How does a binder hold a largely helical surface where a few nonpolar side chains lie among acids and bases? Covering such a site takes water away from charges of both signs, a cost that new interactions have to repay. The target here is a sporulation protein from Bacillaceae, possibly a single domain of it, and the binder is a nanobody.

Target sequence: MDQSLTYLQEVLSNYTEEIDAIRDIDEKISTNQYPSENLFSRDLDEEESRILREIILKEIHHANESGDHERGYQLHEVYELLY

Starting nanobody: ELQLVESGGGLVQAGGSLTVSCAASGFIKNILVKGWSRQAPGKERELVAAIEIGRGTNYADTVKGRFTISRDNAKNTLYLQMNSLKPEDTAMYYCAAYDLSVDSDSGNGFNYWGQGTQVTVSG

Every structure and every effect on binding below is computed, not measured. Residues are numbered sequentially along each chain, without an antibody numbering scheme. Each design is built on and compared with the baseline, the best design so far.

Q: How is binding affected by G54E?

A: Very negatively, in the prediction. Binder G54, in CDR2, only grazes target N14 and Y15, and with glutamate there the nanobody cannot be placed reliably. Glycine may be needed because space is tight or because the loop takes a shape that other residues resist.

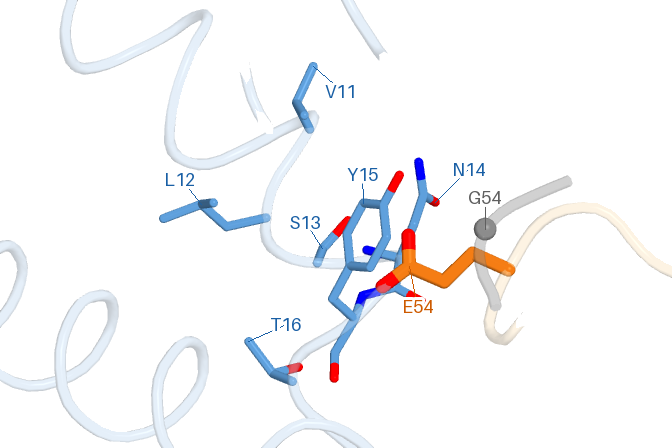
G54E overlaid on the earlier pose beside target N14 and Y15, with the old residue gray, the new one orange and the target's residues blue. Each close-up shows one of several predicted models, with close polar atoms joined by dashes; the description keeps to bonds found in a majority of the models.

Q: Does Y98R compromise binding?

A: It doesn't; it is predicted to strengthen it. In CDR3, Y98 hydrogen-bonds to target E54 and rests against it, whereas R98 forms a salt bridge, plausibly a better match for a carboxylate. Binder L32 and L100 also gain contact with target I19. This design becomes the baseline.

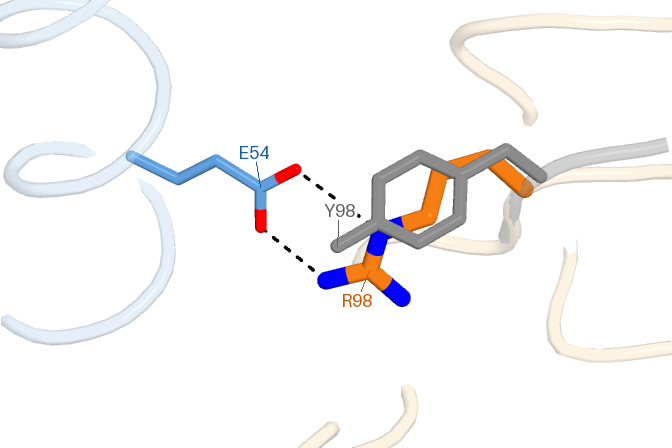
Y98R with target E54.

Q: Would K29G/V33R/I53V/D103P bind better or worse than the baseline?

A: Better, as modelled. G29 in CDR1 gives up lysine's packing against target D20 but keeps the hydrogen bond between their backbones. V53 in CDR2 still covers target Y15, E18 and I19, P103 in CDR3 still meets target R50, and binder position 33 has no lasting contact before or after. Binder E52 gains a salt bridge to target K58, while binder N30, L32 and L100 lose touch with target I19. The bridge may help, but no single substitution can take the credit. All four are carried forward.

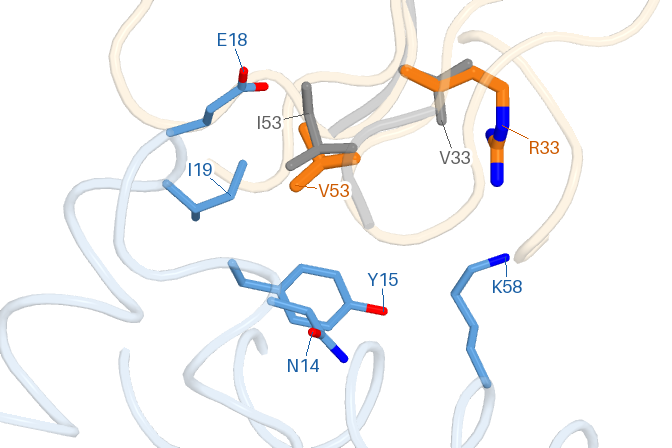
I53V and V33R with target Y15, E18, I19 and K58.

Q: What verdict would you give N30Y/S101K?

A: Very unfavourable; predicted binding falls sharply. N30 in CDR1 hydrogen-bonds to the backbone of target D20 and A21, whereas Y30 merely brushes target I51. S101 in CDR3 has a backbone hydrogen bond with target R50, which K101 lacks. The nanobody shifts, parting its L32 from target I55 and its V53 from target I19. Either substitution could be responsible.

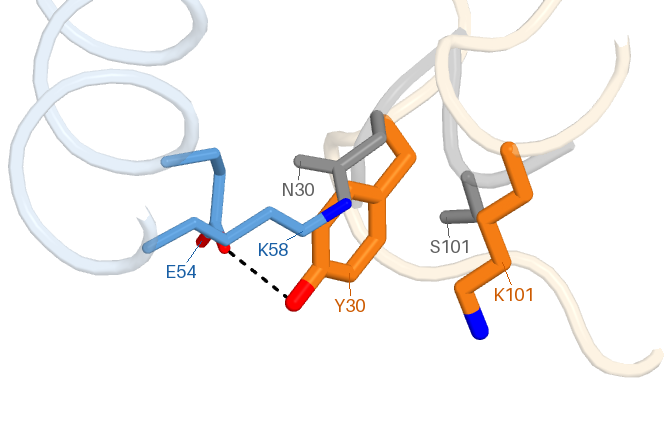
N30Y/S101K near target E54 and K58, with the old binder overlaid on the new pose.

Q: How does N30L/G54A affect binding?

A: Very negatively, with no dependable complex predicted. Leucine is about the size of binder N30 but has no amide to bond with the backbone of target D20 and A21. Alanine adds a methyl group where glycine skims target N14 and Y15. The two effects cannot be separated here.

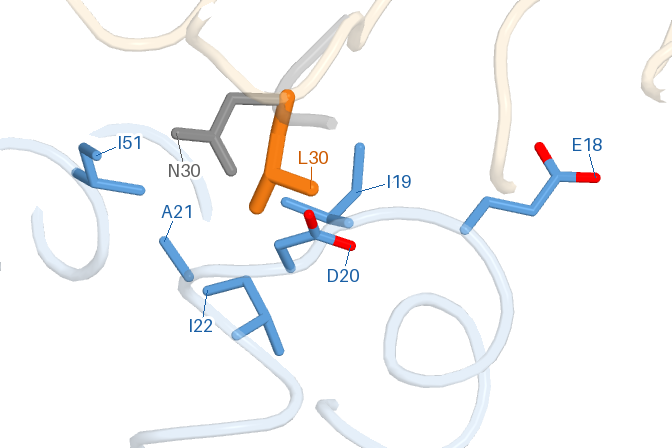
N30L overlaid on the earlier pose, near target I19, D20, A21 and I51.

Q: Is binding compromised by S104E?

A: No, computed binding is about the same. Neither residue at this CDR3 position holds a contact with the target. Binder V102 picks up a backbone hydrogen bond with target R50, without evident benefit, and the substitution is not kept.

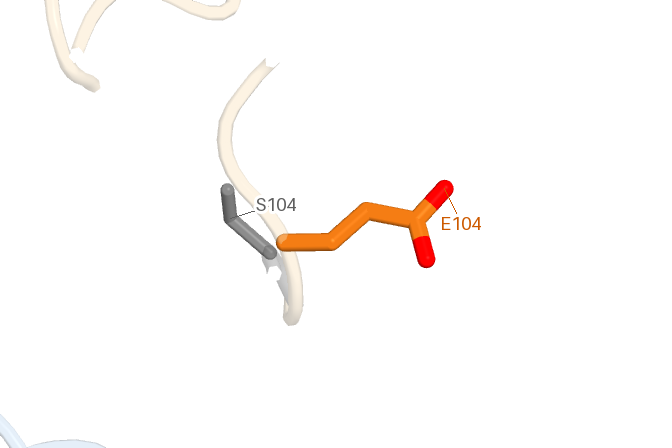
S104E, with no target residue near enough to draw.

Q: Would E52D/V53N/G54L/P103A bind better or worse than the baseline?

A: Far worse, by prediction, and its placement is uncertain. Aspartate shortens the side chain that reaches target K58, asparagine brings polarity to the patch at target Y15 and I19, and leucine adds bulk in place of binder G54. Alanine replaces the proline lying against target R50. Any of these might contribute.

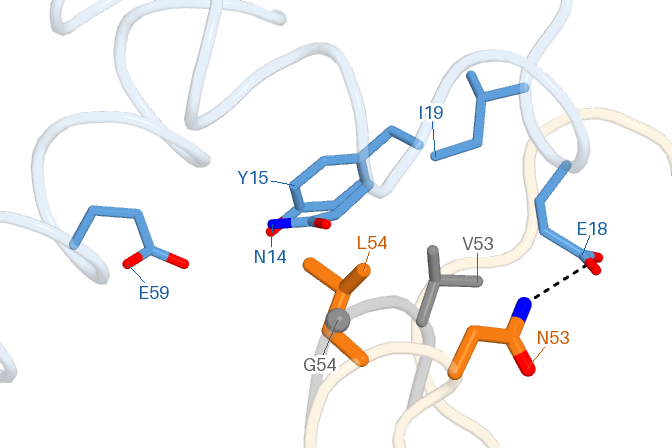
V53N and G54L with target N14, Y15, E18, I19 and E59.

Q: What is the verdict on L32I/G107R?

A: Unfavourable; modelled binding goes down. L32 in CDR1 nestles against target Y15, I55 and K58, while I32 touches them only lightly, suggesting that branching nearer the backbone fits less well. Position 107 in CDR3 makes no lasting contact either way, though an effect of its new charge cannot be excluded.

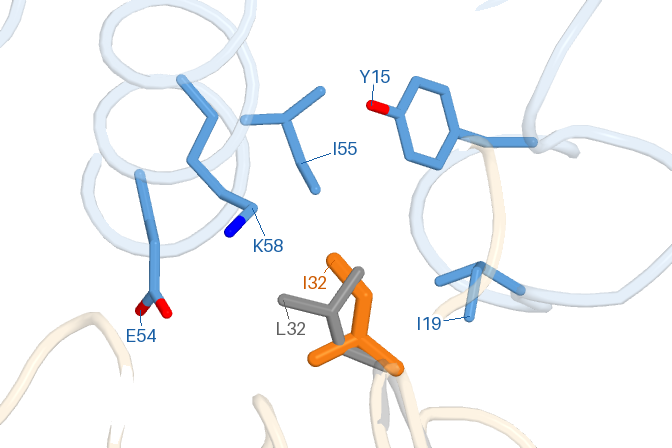
L32I with target Y15, I19, I55 and K58.

Q: How is binding affected by L32Y?

A: Negatively, according to the prediction. Tyrosine keeps leucine's contacts with target Y15, I55 and K58, but binder E52 loses its salt bridge to that lysine. The larger ring may disturb the neighbouring charge pair.

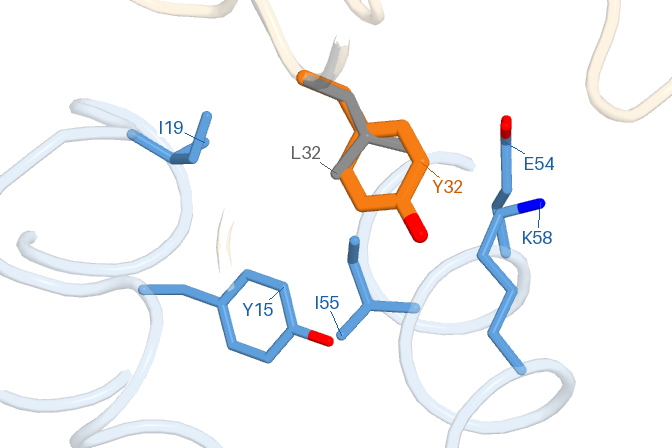
L32Y with target Y15, I19, I55 and K58.

Q: Does L32V/R33Y/G54S/R98L compromise binding?

A: Yes, predicted binding is badly compromised, and no reliable arrangement emerges. Valine has less reach toward target Y15 and I55, and L98 cannot form a salt bridge with target E54. Binder R33 has no steady contact to lose. Every design so far that replaces binder G54 fares badly, so serine there is also suspect.

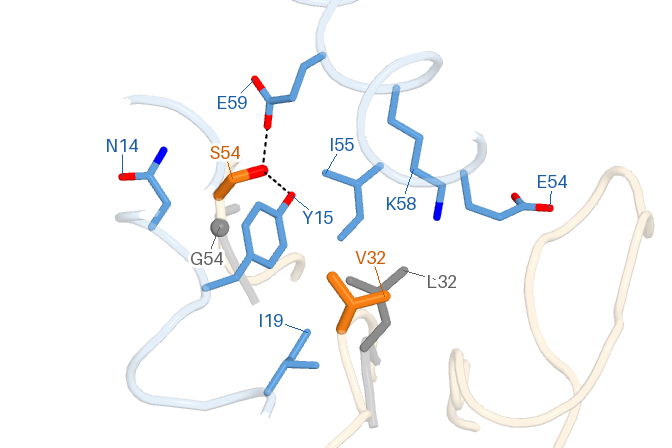
L32V and G54S with target N14, Y15, I55 and K58.

Q: Would G29K bind better or worse than the baseline?

A: Neither; it is expected to bind about the same. The restored lysine leans on target D20 again, and binder N30 regains contact with target I19. The backbone hydrogen bond to target D20 is present with either residue, which may be why the side chain matters little. The baseline keeps G29.

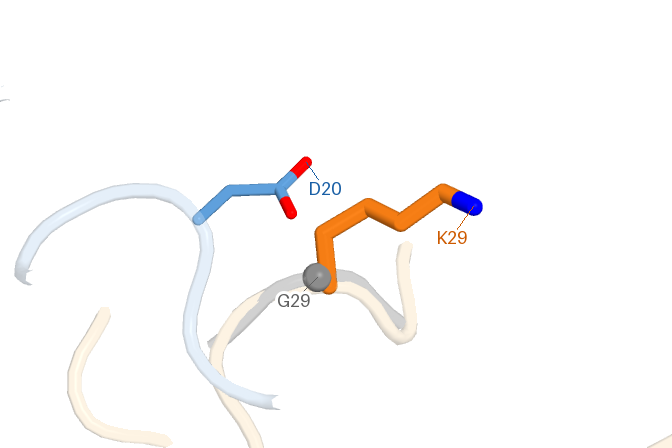
G29K with target D20.

Q: What verdict would you give R55F/G107D?

A: Favourable; predicted binding goes up. R55 in CDR2 holds a positive charge near target K58. F55 instead lies against target K58, E59 and H62, plausibly trading repulsion for packing, since even charged side chains offer hydrocarbon stems to a ring. Binder position 107 still has no lasting contact, so the contacts point to F55, but its effect is not isolated. Both substitutions join the baseline.

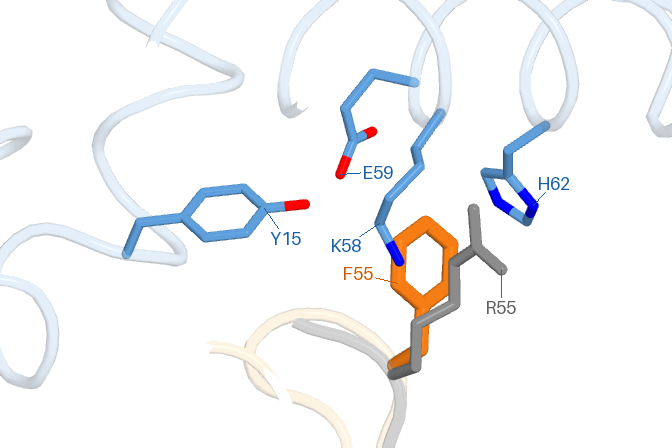
R55F with target Y15, K58, E59 and H62.

Q: How does R33L/S101G affect binding?

A: Negatively, as computed. Leucine removes a positive CDR1 charge that in this baseline lies near target K58, which might seem helpful. However, G101 loses the backbone hydrogen bond with target R50 and only skims that residue and target E47. Glycine may loosen CDR3, although R33L could share the blame.

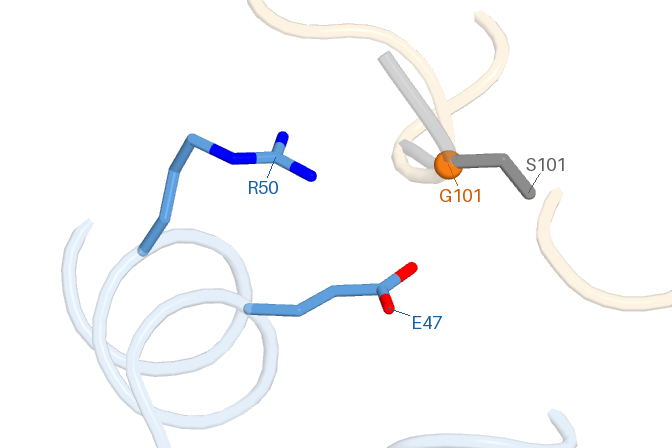
S101G with target E47 and R50.

Q: Is binding compromised by V53N?

A: Yes, severely, in the prediction. Asparagine still meets target Y15 and E18 but loses target I19, and binder N30 loses its hydrogen bond to the backbone of target D20. A new contact between binder L100 and target I19 does not make up for this. The patch seems to need a nonpolar partner, which may also keep CDR1 in position.

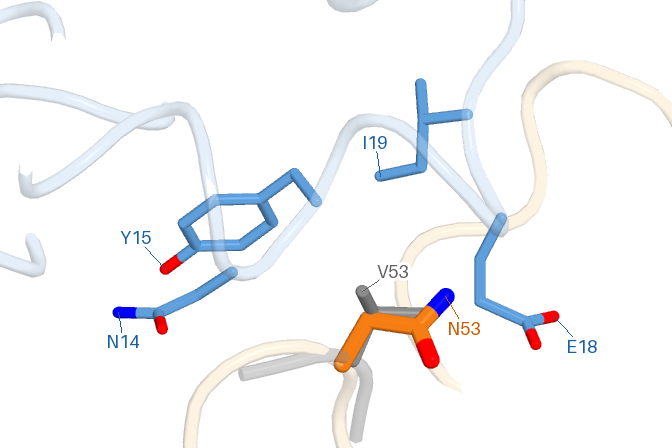
V53N with target N14, Y15, E18 and I19.

Q: Would N30Y alone bind better or worse than the baseline?

A: Worse, as modelled. The ring settles against target A21 and I51 but forfeits asparagine's hydrogen bonds to the target backbone. Target I19 loses binder V53 and gains binder L100, and binder N108 hydrogen-bonds to target K58. The new contacts appear to be worth less than those they replace.

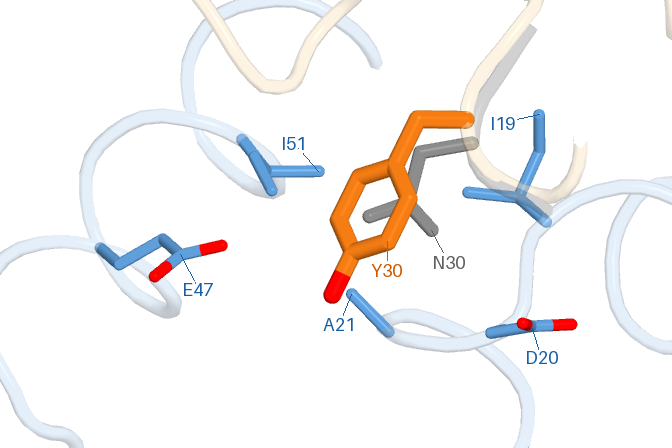
N30Y with target I19, D20, A21 and I51.

Q: What is the verdict on L32M/R33D?

A: Very unfavourable; computed binding drops steeply. M32 retains leucine's contacts with target Y15 and I55 and adds target K58, while D33 turns a like-charge approach to that lysine into a salt bridge. Both look like gains, so the contacts do not explain the result.

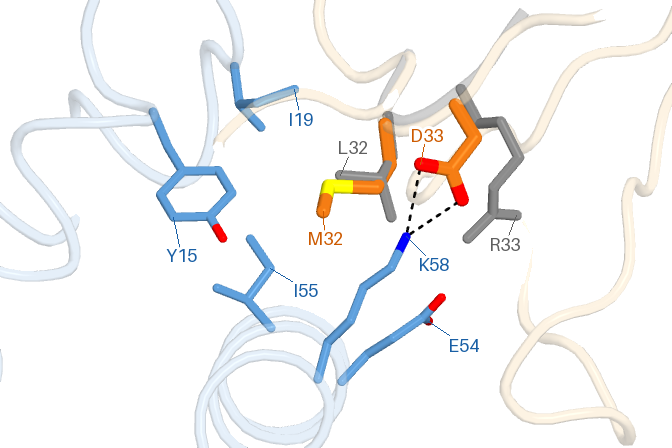
L32M/R33D with target Y15, I55 and K58.

Q: How is binding affected by F27S/N30V/E52W/V53S?

A: Very negatively; the prediction finds no trustworthy complex. The substitutions remove the CDR1 ring resting on target D20, the amide bonded to the target backbone, the acid paired with target K58 and the valine covering target Y15 and I19. Their separate costs are unknown.

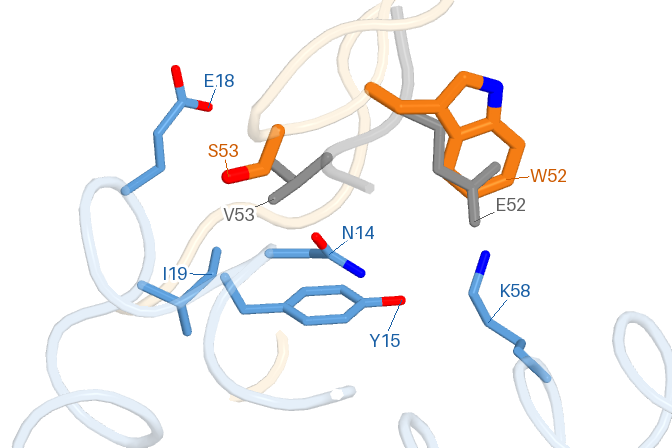
V53S and E52W overlaid on the earlier pose, near target Y15, E18, I19 and K58.

The best design overall is K29G/V33R/I53V/R55F/Y98R/D103P/G107D. It is predicted to bind far better than the starting nanobody, with a confidently modelled interface.

Final sequence: ELQLVESGGGLVQAGGSLTVSCAASGFIGNILRKGWSRQAPGKERELVAAIEVGFGTNYADTVKGRFTISRDNAKNTLYLQMNSLKPEDTAMYYCAARDLSVPSDSDNGFNYWGQGTQVTVSG

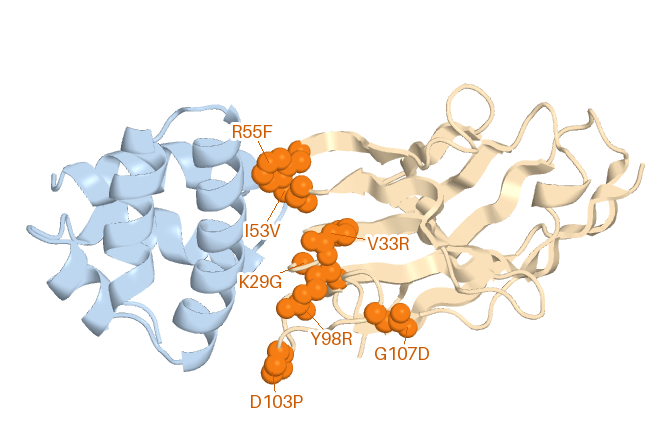
The whole final complex, with the target pale blue, the binder pale orange and side chains that differ from the start as orange spheres.

The predictions favour a binder that covers target Y15, I19 and I55 with well-fitted aliphatic side chains, here L32 and V53. Around them, they favour the amide of binder N30 against the backbone of target D20 and A21, and a positive R98 opposite target E54. Salt bridges from binder E52 to target K58 and from framework R71 to target E18 accompany these, as does aromatic F55 against target K58, E59 and H62. Binder L100 rests on target I51 and E54, and binder residues 100 to 102 hold target R50 through backbone hydrogen bonds.

Binder positions 29 and 104 tolerate the substitutions tried. The predictions argue against replacing binder G54, making position 53 polar or putting tyrosine at 30 or 32. Designs that alter binder R33 or S101 also fare worse, though always alongside other substitutions, so keeping both is the cautious choice.